The binder covers a patch of helical surface, and a neighbouring loop, on UPF0340 protein BN810_00511 from Bacillota. It is a nanobody (VHH) that reaches this patch with its three variable loops, CDR1, CDR2 and CDR3. Nobody has measured binding here: all structures and effects come from a structure prediction model.

Target sequence: MDLKEQIKNSLFEIIELSKIKKGQILLIGCSTSEVSGFKIGSHSAEDVGYELAQTALDILNEKGIYIAAQCCEHLNRAVVVSREAISKFNLEEVNVVPWLKGGGSFATATYKLLGDDAAVVETIKADAGLDIGAVMIGMRLKEVAVPVRLKNNKIGEAAVSGARVRPKFIGGERAKYNEDLK

Starting nanobody: QVQLVESGGGSVQAGGSLRLSCAASGNTSRLLTMGWFRQGPGKEREGVASIVTAFDVPYYTDSVKGRFTISQDNAKNTIYLQMNSLKPEDTAMYFCAGAKRYYSDPLDPNAYDYWGRGTQVTVSS

Residues are numbered sequentially along each chain, not by an antibody scheme. Each candidate makes replacements in the working design, the best nanobody so far, and is compared with it.

## Candidate 1

Q: Binder K100 in CDR3 rests against target D116, while L31 and T53 have no steady target contact. What do L31I, T53L and K100R do?

A: The set is predicted to be deleterious and is dropped. The model cannot place this candidate with confidence. Arginine keeps the positive charge but has a broader tip, which may fit less well beside target D116, although any of the replacements could be responsible.

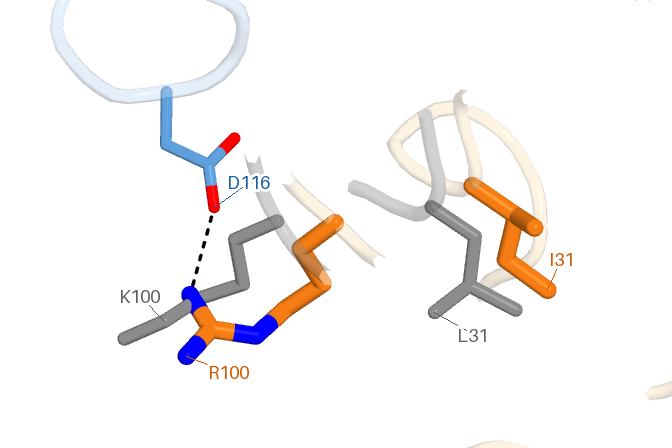
K100R and L31I are shown with target D116, with old side chains gray, new ones orange and target residues blue. Each close-up shows one of several predicted models, with close polar atoms joined by dashes; some don't hold up in repeat predictions, and the text doesn't count them.

## Candidate 2

Q: Binder F55 in CDR2 lies against target E46, Y50, A109, K112 and L113. R101 forms a salt bridge to target D117, and Y103 has no steady contact. How do F55W, R101S and Y103R fare?

A: Predicted affinity decreases, so the starting design stays. No reliable pose emerges. Tryptophan may be too large for the phenylalanine's place, and serine cannot form a salt bridge.

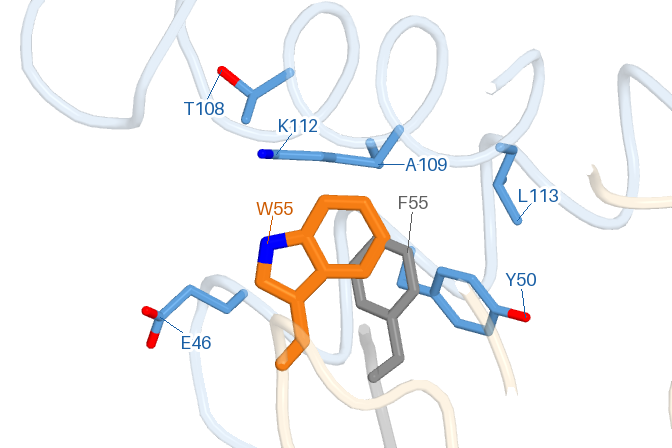
F55W is shown with target E46, Y50, A109, K112 and L113.

## Candidate 3

Q: Binder L32 in CDR1 touches target K112 and L113. In CDR2, V52 grazes target Y50 and V57 leans on it. What follows from L32Q, V52M and V57F?

A: This candidate comes out behind in the prediction and is set aside. Its placement is uncertain. Glutamine may be too polar beside target L113, and the larger CDR2 side chains could crowd target Y50.

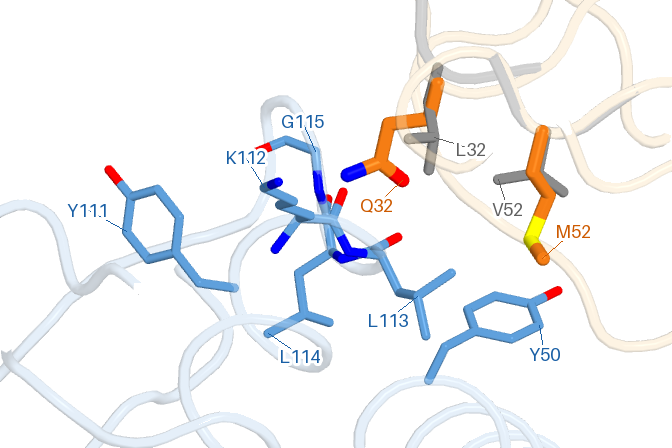
An overlay shows L32Q and V52M with target Y50, K112 and L113.

## Candidate 4

Q: Again, binder L32 touches target K112 and L113, V52 only brushes target Y50, and Y103 has no lasting contact. What about L32V, V52I and Y103R?

A: Predicted affinity increases greatly, and all three replacements enter the working design. V32 keeps the contact with target L113 but not K112, and I52 now sits against target Y50. R103 finds no steady partner. Isoleucine's extra carbon plausibly fills space beside the tyrosine ring, though the gain belongs to the set as a whole.

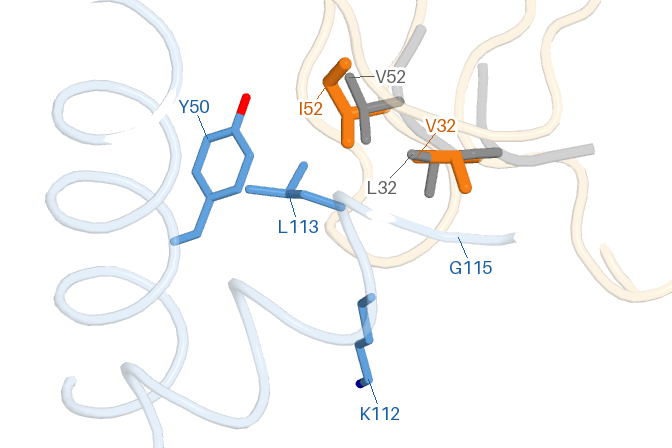
L32V and V52I are shown with target Y50, K112 and L113.

## Candidate 5

Q: Binder I52 rests on target Y50, F55 spans the surface from target Y50 to L113, and S104 hydrogen-bonds to target D58. What is the effect of I52M, F55Y and S104N?

A: The calculation strongly disfavors them, and none is kept. There is no dependable pose to inspect. Methionine at 52 also appears in candidate 3, so a long, flexible chain may suit target Y50 less well than a compact, branched one.

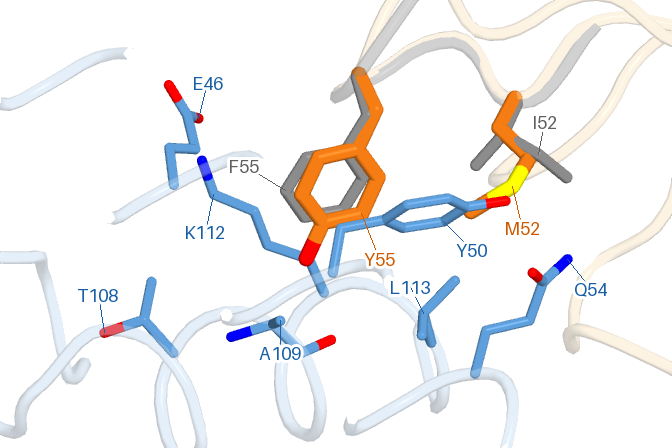
F55Y and I52M are overlaid near target E46, Y50, K112 and L113.

## Candidate 6

Q: Binder A54 skims target E46 and K112, and Y59 hydrogen-bonds to target Y50 and Q54. K100 holds target D116 by a salt bridge and a backbone hydrogen bond. How do A54D, Y59H and K100S compare?

A: They fall far behind in the prediction and are discarded. The model finds no convincing placement. Removing a positive charge and adding a negative one near target E46 probably suits this acidic surface poorly.

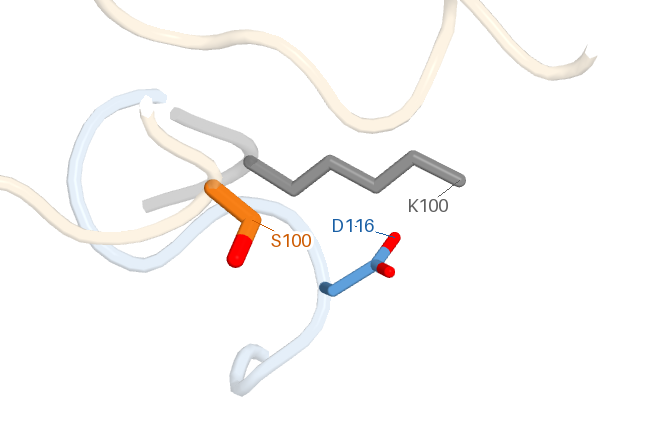
An overlay shows K100S with target D116.

## Candidate 7

Q: Binder R30 in CDR1 touches target G115 and hydrogen-bonds to its backbone. A54 lies at the edge of target E46 and K112, and K100 pairs with target D116. What happens with R30S, A54D and K100R?

A: Predicted affinity decreases sharply, leaving the working design unchanged. The pose is unresolved. Serine is probably too short to reach the target loop as arginine does, and aspartate may be repelled by target E46.

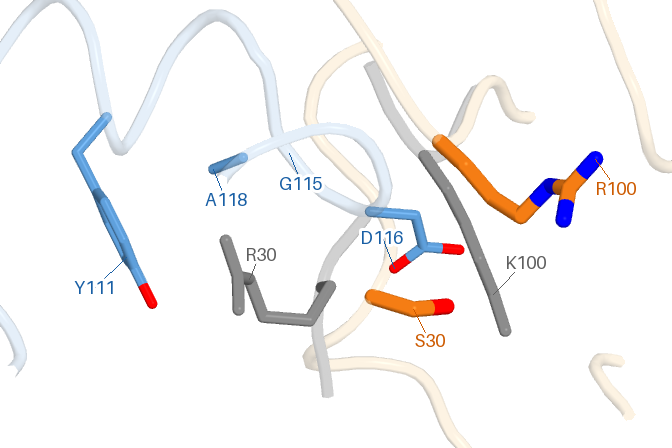
K100R and R30S are shown with target G115 and D116.

## Candidate 8

Q: Binder V32 contacts target L113, while I52 and V57 both contact target Y50. What comes of V32Y, I52T and V57I?

A: The combination is predicted to be highly deleterious and is not retained. No trustworthy pose is found. Tyrosine is much bulkier than valine, and threonine brings a hydroxyl into a nonpolar contact, so either could disturb the fit.

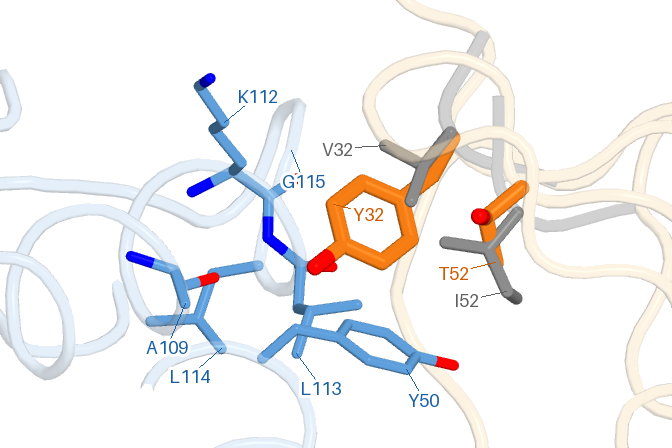
V32Y and I52T are overlaid near target Y50 and L113.

## Candidate 9

Q: Binder Y102 in CDR3 lies against target Q54, L57, D58 and L113. It hydrogen-bonds to Q54 and D58 and, backbone to backbone, to L113. Binder V32 touches target L113, and S104 bonds to target D58. How do V32L, Y102R and S104W perform?

A: This candidate is heavily disfavored by the calculation and is dropped. Its position on the target is unclear. Arginine could pair with an aspartate, but probably cannot reproduce tyrosine's flat ring and precisely placed hydroxyl. Tryptophan may also crowd target D58.

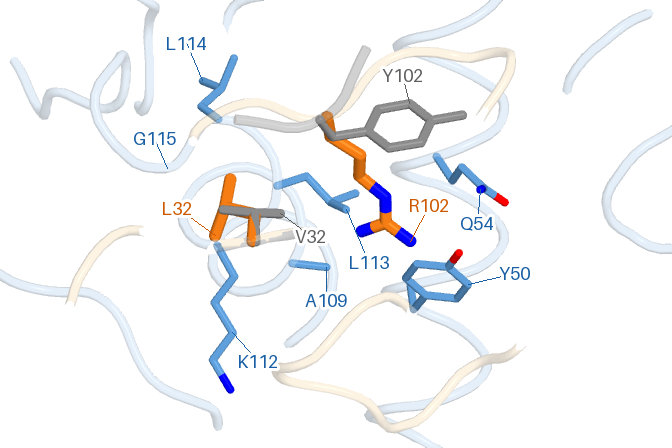
An overlay shows Y102R and V32L with target Y50, Q54 and L113.

## Candidate 10

Q: Binder V32 meets target L113, R101 pairs with target D117, and Y102 bonds to target Q54, D58 and L113. What do V32L, R101V and Y102I bring?

A: Predicted affinity decreases steeply, and the working design stands. The model settles on no clear pose. Leucine at 32 is compatible with the starting pose, so the lost charge and hydroxyl in CDR3 seem likelier causes.

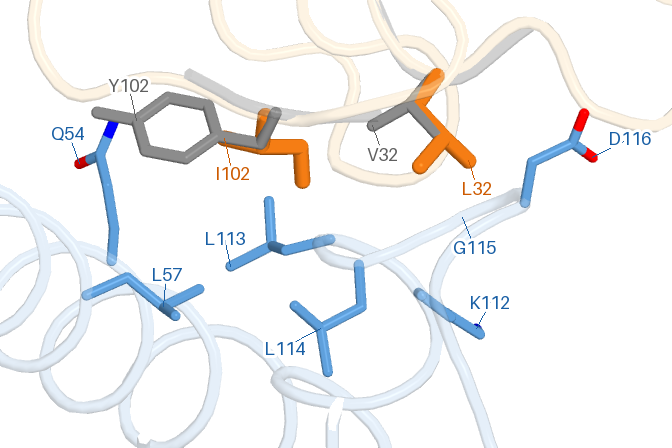
Y102I and V32L are overlaid near target Q54, L57 and L113.

## Candidate 11

Q: Binder F55 covers the patch around target A109, V57 touches target Y50, and R101 bridges to target D117. Where do F55M, V57W and R101H leave the design?

A: They put it far behind in the prediction and are rejected. The placement is again doubtful. Methionine lacks a flat ring, tryptophan needs far more room than valine, and histidine is mostly uncharged at neutral pH. Each could contribute.

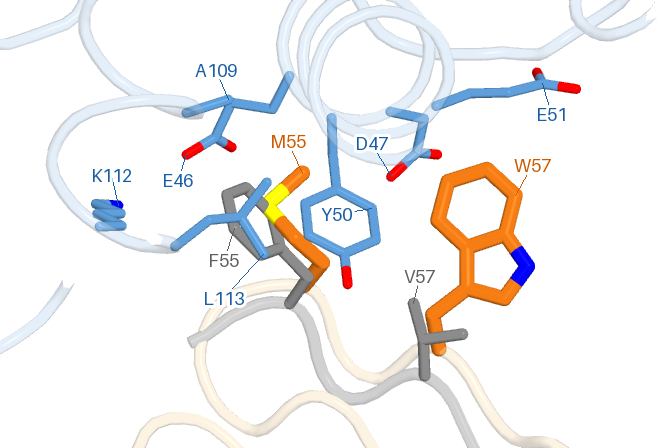
F55M and V57W are shown with target E46, D47, Y50 and L113.

## Candidate 12

Q: Binder F55 contacts target E46, Y50, A109, K112 and L113. Y59 hydrogen-bonds to target Y50 and Q54, and S104 to target D58. What results from F55Y, Y59F and S104Q?

A: The set is predicted to be about neutral, so the working design stays. Y55 still lies against target Y50, A109 and K112. F59 loses the hydrogen bonds and only grazes target Y50, while Q104 touches target D58 without bonding to it. These hydrogen bonds appear dispensable in this combination, and F55Y alone is unlikely to explain candidate 5.

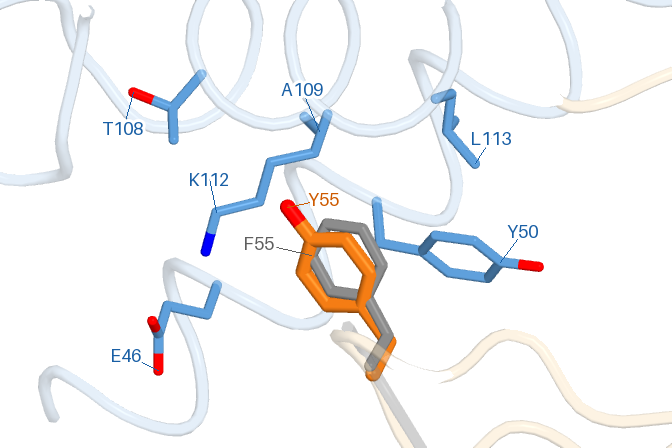
F55Y is shown with target E46, Y50, A109, K112 and L113.

## Candidate 13

Q: Binder R30 bonds to the backbone of target G115, K100 pairs with target D116, and Y102 bonds to target Q54, D58 and L113. How does the model judge R30K, K100R and Y102Q?

A: It predicts a large decrease in affinity, and nothing carries forward. No firm pose is obtained. Both positive charges survive, which suggests that side-chain shape matters too. Glutamine can hydrogen-bond but offers no ring to lay against target L57 and L113.

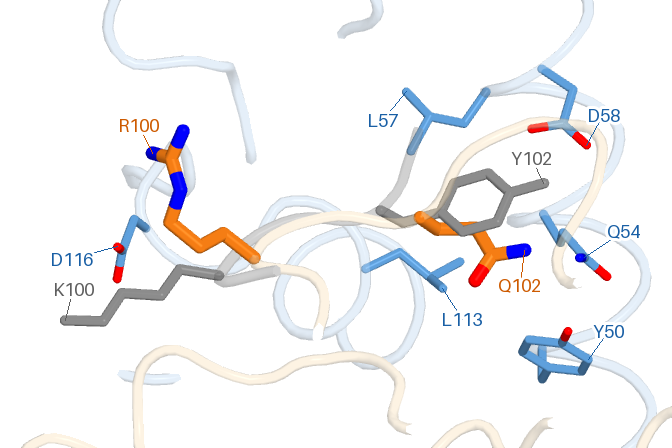
Y102Q and K100R are shown with target Q54, L57, D58, L113 and D116.

## Candidate 14

Q: Binder V57 rests on target Y50, Y59 bonds to target Y50 and Q54, and Y102 to target Q54, D58 and L113. What do V57F, Y59L and Y102Q do together?

A: They are predicted to be strongly deleterious and are left out. The pose cannot be trusted. Since candidate 12 manages without the Y59 hydroxyl, added bulk at 57 or the loss of a ring at 102 or 59 is a more plausible cause.

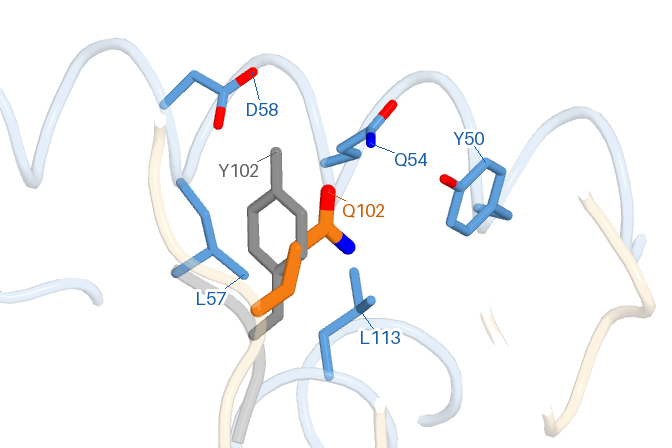
An overlay shows Y102Q with target Q54, L57, D58 and L113.

## Candidate 15

Q: Binder R30 touches target G115 and bonds to its backbone, whereas T53 and N110 have no steady contact. What is the outcome of R30S, T53L and N110R?

A: The candidate comes out far behind in the prediction and is not adopted. The pose shifts, with S30 only brushing target D116, and L53 and R110 making no lasting contact. Losing arginine's hold on the target loop may allow the movement.

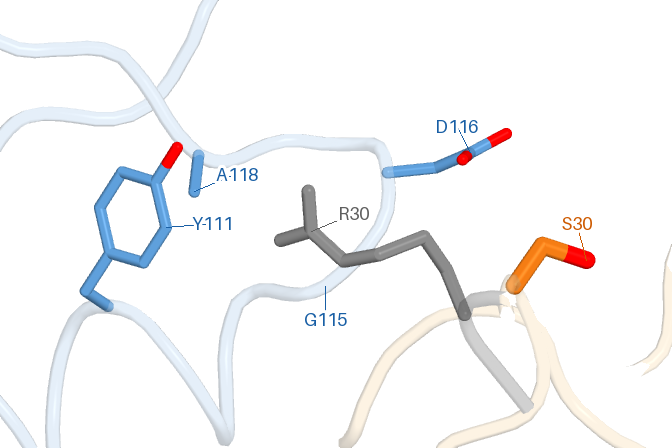
R30S is shown with target G115 and D116.

## Candidate 16

Q: Binder T53 in CDR2, and N110 and A111 in CDR3, make no steady contact with the target. What do T53L, N110A and A111N change?

A: The set is predicted to be beneficial and joins the working design. None of the new side chains steadily touches the target. Elsewhere, binder R101 gains a salt bridge to target D116, and R103 a hydrogen bond to target N61 involving backbone. The replacements may adjust how CDR3 sits, but the contacts do not reveal how. T53L alone is now unlikely to explain candidates 1 and 15.

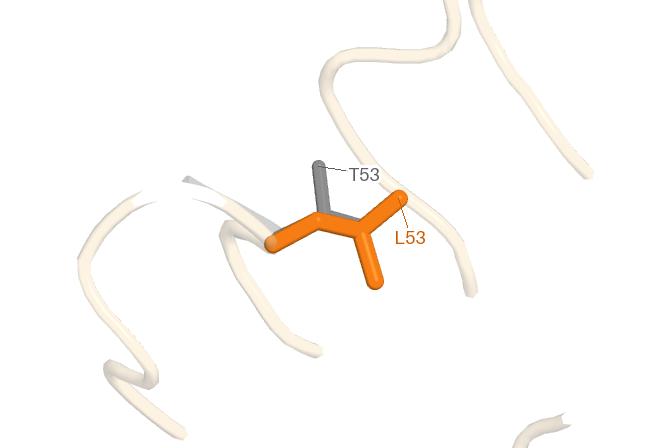
T53L is shown with no target residue close enough to draw.

## Candidate 17

Q: Binder I52 contacts target Y50, F55 lies against target E46, Y50, A109 and K112, and Y102 bonds to target Q54, D58 and L113. How do I52T, F55H and Y102F fare?

A: The calculation disfavors them by a wide margin, and they are dropped. The nanobody takes a different pose. T52 and H55 hydrogen-bond to target E84, with H55 also touching target G64 and Y66. F102 lies against target R83, E84 and S87. A more polar CDR2 and the missing hydroxyl at 102 probably make the original site less attractive.

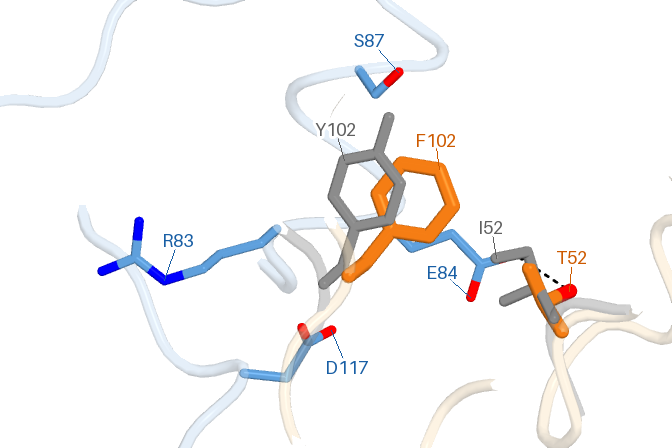
I52T and Y102F are shown with target R83, E84, S87 and D117, with the old binder laid onto the new pose.

## What the target wants

The best design is candidate 16, which carries L32V, V52I, T53L, Y103R, N110A and A111N. It comes out far ahead of the start in the prediction, with a confidently modelled interface.

Final nanobody: QVQLVESGGGSVQAGGSLRLSCAASGNTSRLVTMGWFRQGPGKEREGVASIILAFDVPYYTDSVKGRFTISQDNAKNTIYLQMNSLKPEDTAMYFCAGAKRYRSDPLDPANYDYWGRGTQVTVSS

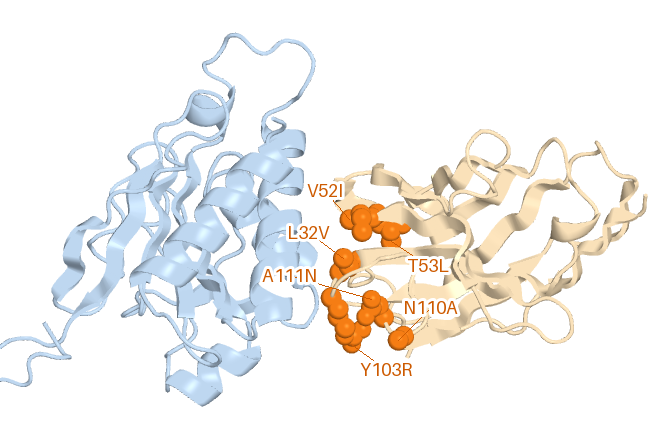
The whole final complex is shown with the target pale blue, the binder pale orange and side chains that differ from the start as orange spheres.

On the helical surface, the predictions favor compact nonpolar side chains: binder V32 against target L113, and I52 and V57 against target Y50. Position 55 suits a phenylalanine ring over target Y50, A109 and K112, with tyrosine tolerated in one combination. Binder Y102 appears central, joining target Q54, D58 and L113, and every candidate that replaces it falls far behind. The hydrogen bonds from binder Y59 and S104 look more negotiable.

At the acidic loop, the predictions favor long, positively charged side chains, with binder R30, K100 and R101 gathered around target D116 and D117. Positions outside the contact surface can also improve the predicted result.

The calculation disfavors sets that remove those charges or swap lysine and arginine at 30 or 100. The same holds for sets with aspartate at 54, larger side chains at 32 or 57, methionine or threonine at 52, or tryptophan, methionine or histidine at 55. Because replacements always come in groups, these preferences are inferred from patterns and are not established for any single position.